# Remodelling a minibinder against a Uma2 family endonuclease

The target is a Uma2 family endonuclease from a Planctomycetaceae bacterium.

Target sequence: MATVTATQPISFLPLPSPANVYRITVDQYDRMVESGVLAEDDAVELLGGILVRQMPKYPRHVFPTEETRNRLEPIVPAGWYVRQEGPVRIPAFDEPEPDVAVARGNSRTYKKHHPGPEDIALVVEVAATKGSLNQARVEKMSAYARAGIPVYWIINLTRTGGIPRAGSGLVEVYTRPTRTRGYRDHVDYKSRDQVPVVIDGREVGRISVADLLP

Starting binder, 71 residues: MSERDFVKSIFKSFNITLSKEMQKALEEGDFDELIKIIKKQFPNDSRGKKLILILKFYMKEFKEEEEEEES

This is the structural model for those sequences.
């Protein structure tokens, strides 16, 4: 008596499911924004596939952000412009909103899409709290460095509470990004120093650090 | 990251603590019950409405499309 083997249905080759399907991709994030699931007043950004809440922005944060923009605008070369609080789209899982960035082109270039990391010469983050400093030094640095963004500034205000202006806040400058270990080089510029502005591999000017600190 | 941790991260990003009822629904994978509990516990809170929208988007993107219940 022959044993009957169960017949399999006509097979298809399903695509393998990714092990990390439980992260939000930049494509999904963009669709949530476009559809209104996420709105501007939700105050989130995408880091590591997670919606991360943006902290309220007080004068201590707003002043350095605006001054950095104002000081960069006259010195960035033709073909580059200064963005403030505009997203950078870093597939597959990051779409941060740096406080300031220097991007290729002009505002019309990005009418229909955000810049990618290849369009960015400089990112600046203002860190007014220990939490925002940690995020800037860990999650955001990892995203920017892995993406190959050549220059990263942290305007570090966490050491300015009640201390005389000398030796207070500083600008942390990170260069030579790596895919896995952040930035190879790190230089601090204090209030008496001038921070070099390097765009597309060339120093185009310097900014007094004191002018960026509140 | 587990589905449970992913959902918890969404609650955290909107500053909402998971109640014990919500945690139980989530542990059981019962998103319909989770949404029902959110509606009950946060009926007039815009964050509750936002959480529901995000959860429904997640269910659509990561699970098979559900047939609309009738009317």
């Amino acid at each position: 008596m022959a044993t009957v083997t169960a017949t399999q249905p006509i097979s298809f080759l399903p695509l393998p499911s990714p092990a990390n399907v439980y992260r939000i991709t930049v494509d999904q994030y963009d669709r949530m924004v476009e559809s209104g699931v996420l709105a501007e007043d939700d105050a989130v950004e995408l880091l590591g596939g997670i919606l991360v809440r943006q902290m309220p922005k007080y004068p201590r944060h707003v002043f350095p952000t605006e001054e950095t923009r104002n000081r960069l605008e006259p010195i960035v070369p033709a073909g580059w412009y200064v963005r403030q609080e505009g997203p950078v789209r870093i597939p597959a899982f990051d779409e941060p909103e740096p406080d300031v960035a220097v991007a290729r082109g002009n505002s019309r270039t990005y009418k229909k899409h955000h810049p990618g990391p290849e369009d960015i010469a400089l990112v600046v983050e203002v860190a007014a709290t220990k939490g925002s400093l940690n995020q800037a030094r860990v999650e955001k640095m990892s995203a920017y460095a892995r993406a190959g963004i050549p220059v990263y500034w942290i305007i570090n205000l966490t050491r300015t509470g009640g201390i005389p202006r000398a030796g207070s806040g500083l600008v942390e400058v990170y260069t030579r990004p790596t895919r896995t270990r952040g930035y190879r080089d790190h230089v601090d510029y204090k209030s008496r120093d001038q921070v070099p502005v390097v765009i597309d591999g060339r120093e185009v000017g310097r900014i007094s650090v004191a002018d960026l600190l509140p | 990251m587990s589905e449970r941790d992913f959902v918890k991260s969404i609650f955290k990003s909107f500053n909402i603590t998971l109640s014990k009822e919500m945690q139980k629904a989530l542990e059981e994978g019962d998103f319909d019950e989770l949404i029902k509990i959110i509606k009950k516990q946060f009926p007039n809170d815009s964050r509750g409405k936002k959480l529901i929208l995000i959860l429904k988007f997640y269910m659509k993107e990561f699970k098979e499309e559900e047939e609309e219940e009738e009317s």

Everything said here about binding was inferred from computed structures; nobody has measured any of it.

## Aromatic positions on helices 1 and 4

The first variant carried three mutations, F6L on helix 1 with F57H and F62H on helix 4. Its parent was the starting design, whose predicted placement on the target was too uncertain to say what any of the three phenylalanines touched. Binding after F6L, F57H and F62H was predicted to be weaker, so the starting design remained the parent. The variant's own placement was just as uncertain, and the contacts cannot explain the result. All three changes did remove aromatic bulk, two of them in favor of the more polar histidine, which may have cost hydrophobic surface.

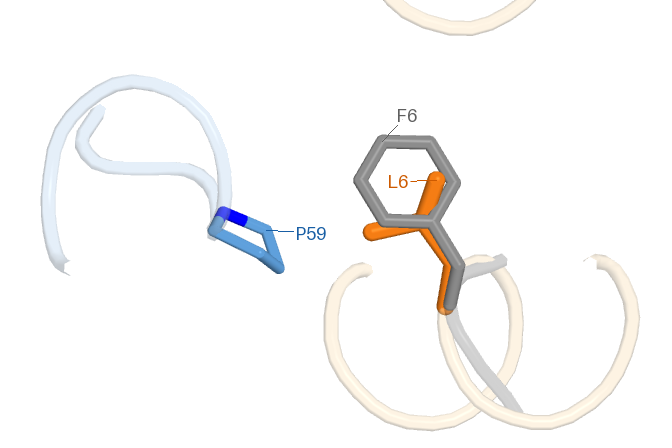
Close-up of F6L, with the old side chain in gray, the new one in orange and the target's Pro59 in blue; the old binder is laid onto the new pose. Throughout, dashed lines are the polar contacts of just the one model drawn; a bond that most other predictions lack is treated as absent in the text.

## The N-terminus and the middle of helix 4

The next variant combined M1I in the N-terminal loop, E3H at the start of helix 1 and L53V on helix 4. Again, the parent's contacts at these positions could not be assigned. The binder bearing M1I, E3H and L53V was predicted to underperform the parent, which was kept. No reliable contacts emerged, so neither the cause nor the mutation responsible can be named.

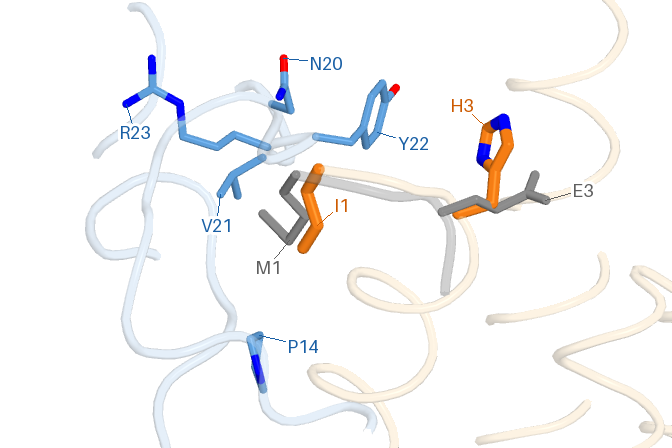
Close-up of M1I and E3H, with the old binder laid onto the new pose and the target's Pro14, Asn20, Val21, Tyr22 and Arg23 drawn.

A single mutation followed, S2T, in the loop just ahead of helix 1. Ser2 had no contact that could be assigned with confidence. Set against the parent, the S2T variant was predicted to be the superior binder, and it became the new parent. Thr2 only grazed the target's Tyr22. Threonine adds one methyl group to serine, but so slight a contact hardly accounts for the gain.

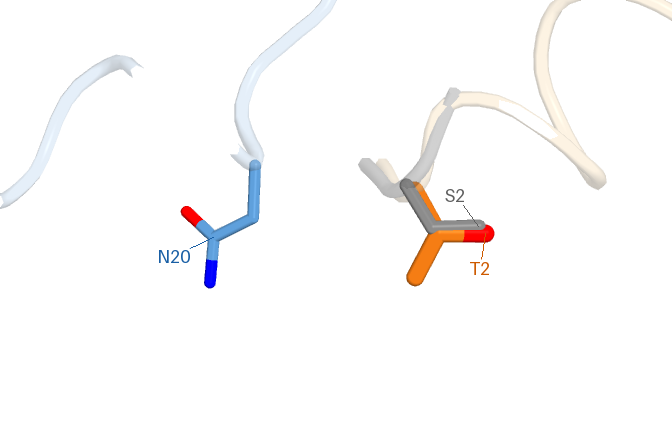
Close-up of S2T, with the target's Asn20 drawn.

## The loop before helix 4 and the C-terminal tail

F42L changed a residue in the loop between helices 3 and 4. In the parent, Phe42 made no lasting contact with the target. The predicted grip of the F42L variant neither tightened nor loosened, and the mutation was not carried forward. Leu42 did not reach the target either, which fits a position where one hydrophobic side chain can stand in for another.

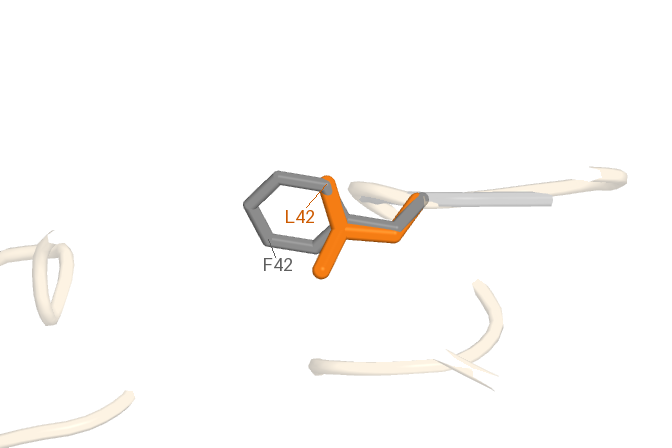
Close-up of F42L, with no target residue near enough to be drawn.

E68K reversed a charge near the end of helix 4, where Glu68 also had no lasting contact with the target. With E68K made, the binder was expected to hold the target about as tightly as the parent did, and the parent stayed. Lys68 remained clear of the target. Elsewhere, the binder's Phe6 now packed against the target's Arg23, but this brought no predicted benefit.

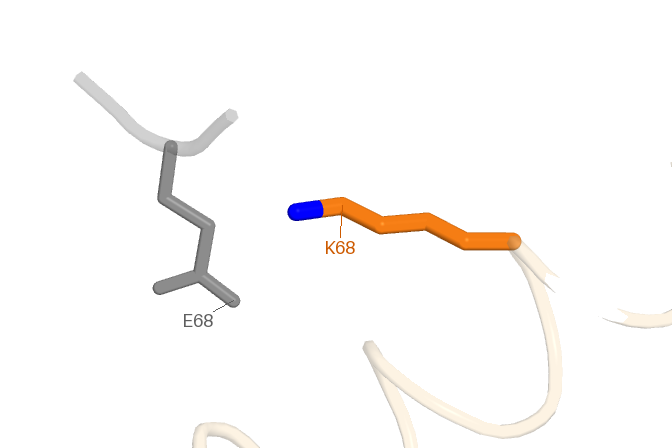
Close-up of E68K, with the old binder laid onto the new pose and no target residue near enough to be drawn.

## Phe6, Phe14 and Phe57

The next variant replaced three phenylalanines at once: F6M and F14R on helix 1, and F57L on helix 4. In the parent, Phe6 packed against the target's Tyr22 and Ile24, Phe14 against its Asp42, and Phe57 against its Arg31 and Met32. Binding after F6M, F14R and F57L was predicted to be far weaker, and the parent was retained. The model no longer settled on one placement, so none of the new side chains had a dependable contact. Losing three aromatic rings together probably stripped away too much hydrophobic surface, though the variant cannot show which loss mattered most.

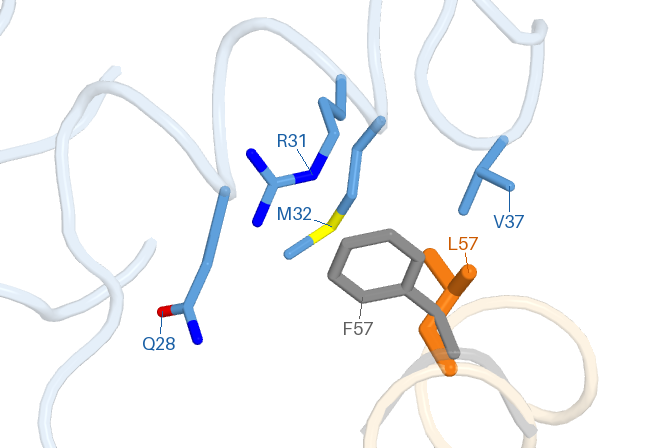
Close-up of F57L, with the variant laid onto the earlier design's pose and the target's Gln28, Arg31, Met32 and Val37 drawn.

F14N then changed Phe14 alone, the helix 1 residue packed against the target's Asp42. The binder bearing F14N was predicted to fall far short of the parent, which again stayed in place. Here too the confident placement disappeared. Asparagine is smaller and polar, so the likely reason is the loss of the ring's hydrophobic bulk.

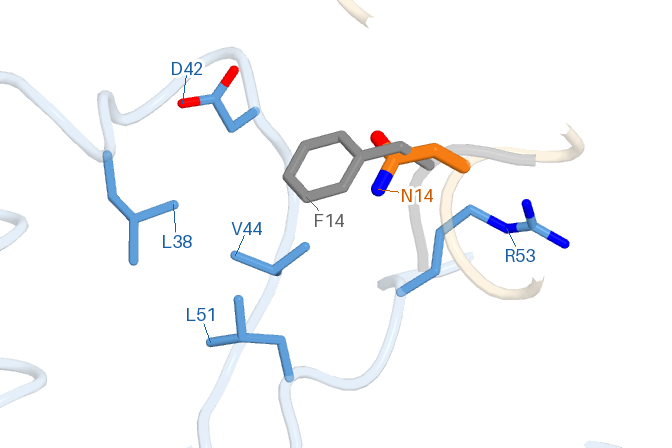
Close-up of F14N, with the variant laid onto the earlier design's pose and the target's Leu38, Asp42, Val44, Leu51 and Arg53 drawn.

## The surface around the target's Tyr22

Three mutations came together next: E3F on helix 1, K36E on helix 3 and F62L on helix 4. In the parent, Glu3 hydrogen-bonded to the target's Tyr22 and packed against it, Phe62 packed against the same tyrosine, and Lys36 had no lasting contact. Set against the parent, the variant with E3F, K36E and F62L was predicted to be far superior, and all three mutations were carried forward. Phe3 and Leu62 both packed against Tyr22, while Glu36 stayed clear of the target. The binder's Phe6 also gained contact with the target's Arg23, and its Ile54 with Val37. Exchanging a charged side chain for an aromatic one beside Tyr22 may have helped, but the three effects were not separated.

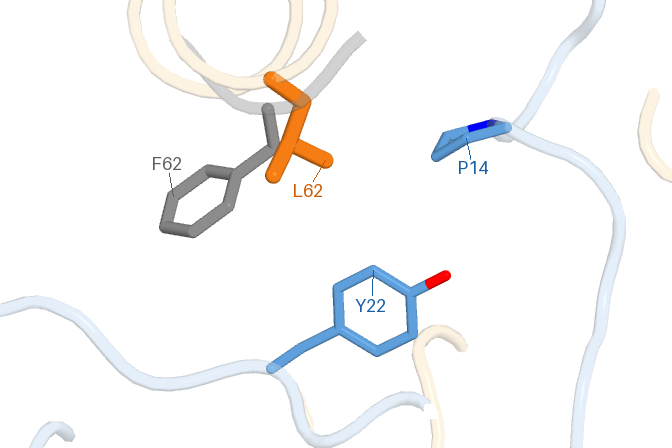
Close-up of F62L, with the old binder laid onto the new pose and the target's Pro14 and Tyr22 drawn.

F6Q tested Phe6 by itself. In the new parent, this residue packed against the target's Tyr22, Arg23 and Ile24. The predicted grip of the F6Q variant loosened greatly, and the parent was kept. The Gln6 side chain hydrogen-bonded to the backbone of Tyr22 and Gly49, yet it packed only against Ile24. The binder also shifted, and its Tyr58 lost a hydrogen bond to the backbone of Arg23. The new polar contacts apparently did not repay the lost aromatic packing.

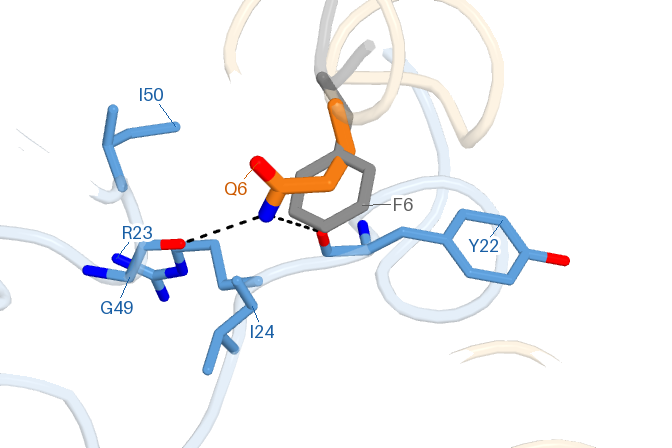
Close-up of F6Q, with the target's Tyr22, Arg23, Ile24, Gly49 and Ile50 drawn.

## Helix 3 and the far part of helix 4

F31Y added a hydroxyl group to a helix 3 phenylalanine that had no lasting contact with the target. With F31Y made, the binder was expected to hold the target more loosely than the parent did, and the mutation was dropped. Tyr31 made no lasting contact either. The binder's Phe6 lost its packing against Arg23, and Ile54 its packing against Val37, but the contacts do not show how a change at position 31 would cause this.

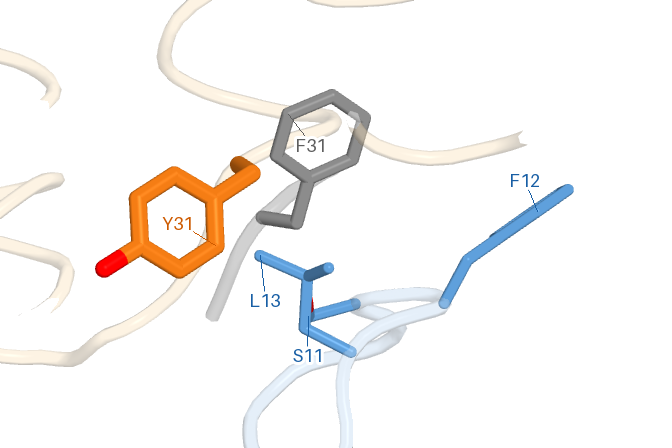
Close-up of F31Y, with the target's Ser11, Phe12 and Leu13 drawn.

E64K, on helix 4, replaced a negative side chain with a positive one. Glu64 had no lasting contact with the target. Binding after E64K was predicted to be stronger, and the variant became the parent. Lys64 did not touch the target in any lasting way, so the contacts leave the improvement unexplained.

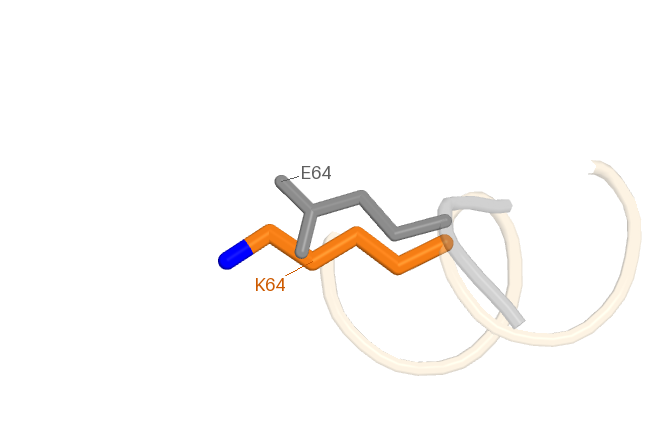
Close-up of E64K, with no target residue near enough to be drawn.

## Tyr58 and Lys50 on helix 4

Y58L altered a residue that did two jobs in the parent: the Tyr58 side chain hydrogen-bonded to the backbone of the target's Arg23, and it packed against Arg23 and Ile24. The binder bearing Y58L was predicted to underperform the parent, which remained. Leu58 had only a faint contact with Ile24. The pose shifted, bringing the binder's Phe57 and Glu61 to the target's Gln28 but costing Phe6 its contact with Arg23 and Ser13 its contact with Leu51. Leucine has neither the ring nor the hydroxyl of tyrosine, which probably explains the loss at position 58.

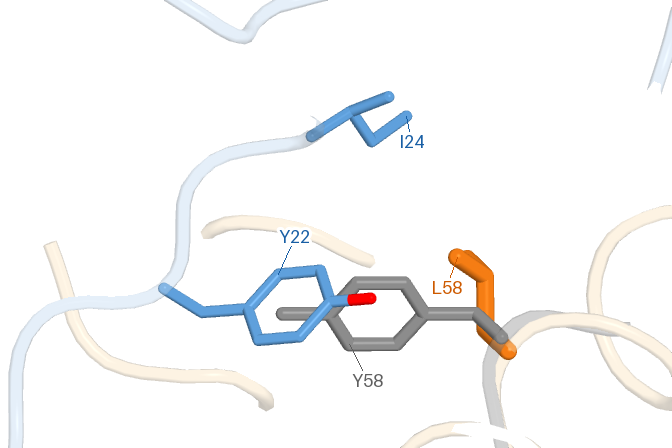
Close-up of Y58L, with the old binder laid onto the new pose and the target's Tyr22 and Ile24 drawn.

The following variant joined F6E on helix 1 to K50Y and E66Q on helix 4. In the parent, Phe6 packed against the target's Tyr22, Arg23 and Ile24. Lys50 formed a salt bridge with the target's Asp42, packed against it, and hydrogen-bonded through its side chain to the backbone of Val37. Glu66 had no lasting contact. Set against the parent, the variant with F6E, K50Y and E66Q was predicted to be far inferior, and the parent stayed. No confident placement survived. Tyrosine cannot supply lysine's positive charge to Asp42, a plausible part of the loss, but the changes were not tested apart.

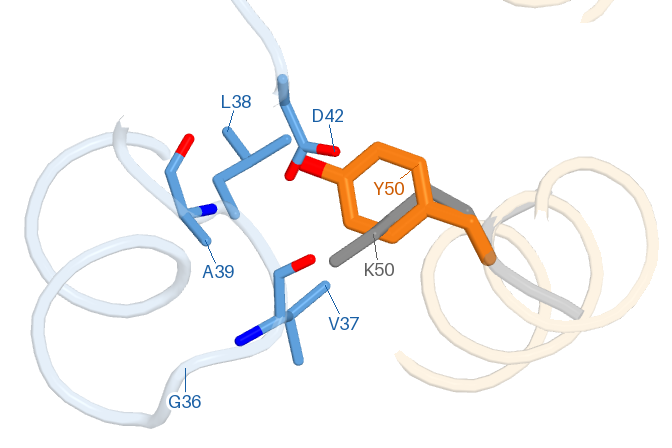
Close-up of K50Y, with the variant laid onto the earlier design's pose and the target's Gly36, Val37, Leu38, Ala39 and Asp42 drawn.

## Helix 1 and its partner on helix 4

D5E lengthened an acidic side chain on helix 1 that had no lasting contact with the target. The predicted grip of the D5E variant neither tightened nor loosened, and the parent was unchanged. Glu5 kept the negative charge and still had no lasting contact, in keeping with so small a change.

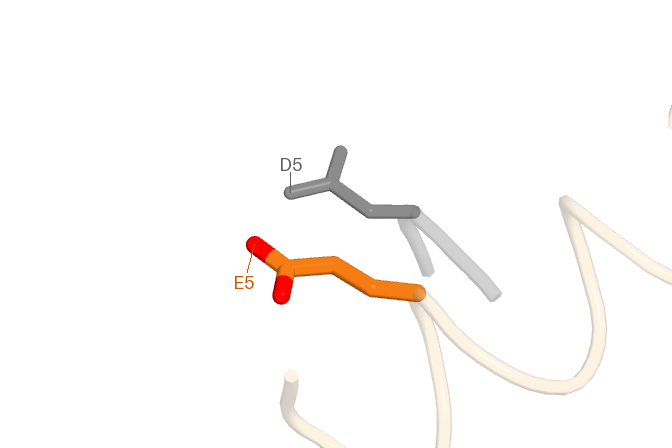
Close-up of D5E, with no target residue near enough to be drawn.

S13T on helix 1 was paired with E61L on helix 4. In the parent, Ser13 packed against the target's Leu51, while Glu61 packed against Gln28 and formed a salt bridge with Arg31. With S13T and E61L made, the binder was expected to hold the target more tightly than the parent did, and both mutations were kept. The Thr13 side chain hydrogen-bonded to the backbone of Leu51 and packed against Leu51 and Arg53. Leu61 gave up the salt bridge but still packed against Gln28 and Arg31. Nearby, the binder's Phe57 reached Ser35 and its Tyr58 reached Gln28 and Met32, although Phe6 lost Arg23. The added packing may outweigh the lost salt bridge; how much each mutation contributed is unknown.

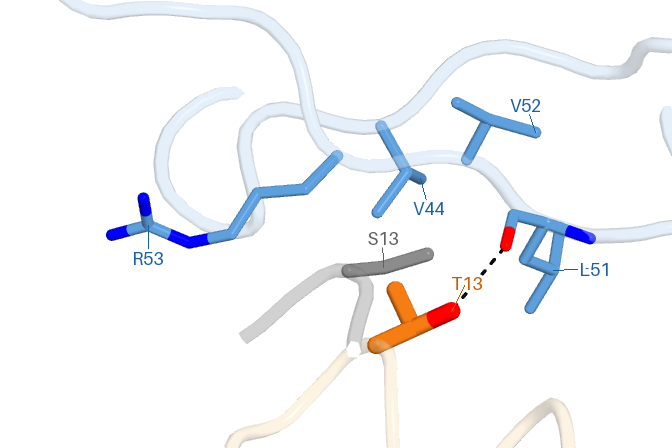
Close-up of S13T, with the target's Val44, Leu51, Val52 and Arg53 drawn.

## The finished interface

That last variant was the best of the run. It carries S2T, E3F, S13T, K36E, E61L, F62L and E64K, and is predicted to bind far better than the starting design, with a confidently modelled interface.

Final binder: MTFRDFVKSIFKTFNITLSKEMQKALEEGDFDELIEIIKKQFPNDSRGKKLILILKFYMKLLKKEEEEEES

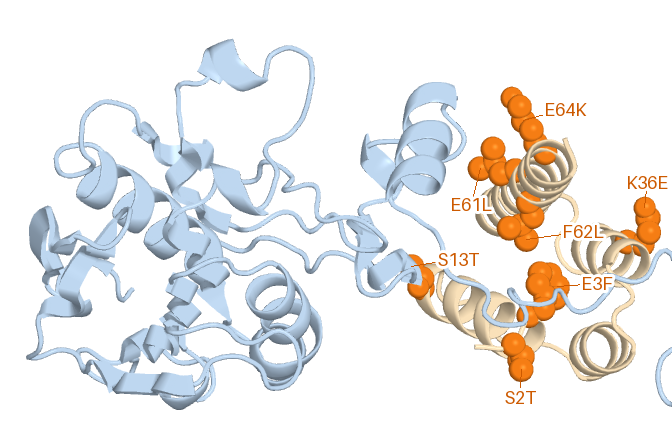
The whole final complex, with the target in pale blue, the binder in pale orange, and the side chains that differ from the start shown as orange spheres.

## What this target wants from a binder

The predictions favor a hydrophobic, largely aromatic face on helices 1 and 4. Phe6, against the target's Tyr22 and Ile24, and Phe14, against its Asp42, have the clearest support: a polar replacement of either one alone was predicted to be very costly. Tyr58 should keep both its ring and its hydroxyl, which serve Arg23, Ile24, Gln28 and Met32. Phe57 packs against Arg31, Met32, Ser35 and Val37 and looks worth keeping, though it was only ever changed alongside other residues.

Around the target's Tyr22, Phe3 and Leu62 are favored. Thr13 suits the strand at Leu51 and Arg53, and Leu61 suits Gln28 and Arg31. All four arrived in combinations, so their separate worth is uncertain. Lys50 offers a positive charge to Asp42 and is best left alone, with the same caution.

Away from the contacts, F42L, E68K and D5E made little predicted difference, whereas E64K helped and F31Y hurt for reasons the contacts do not reveal. What the predictions most advise against is giving up aromatic packing at positions 6 and 14 for polar side chains, even when, as with Gln6, new hydrogen bonds form in exchange.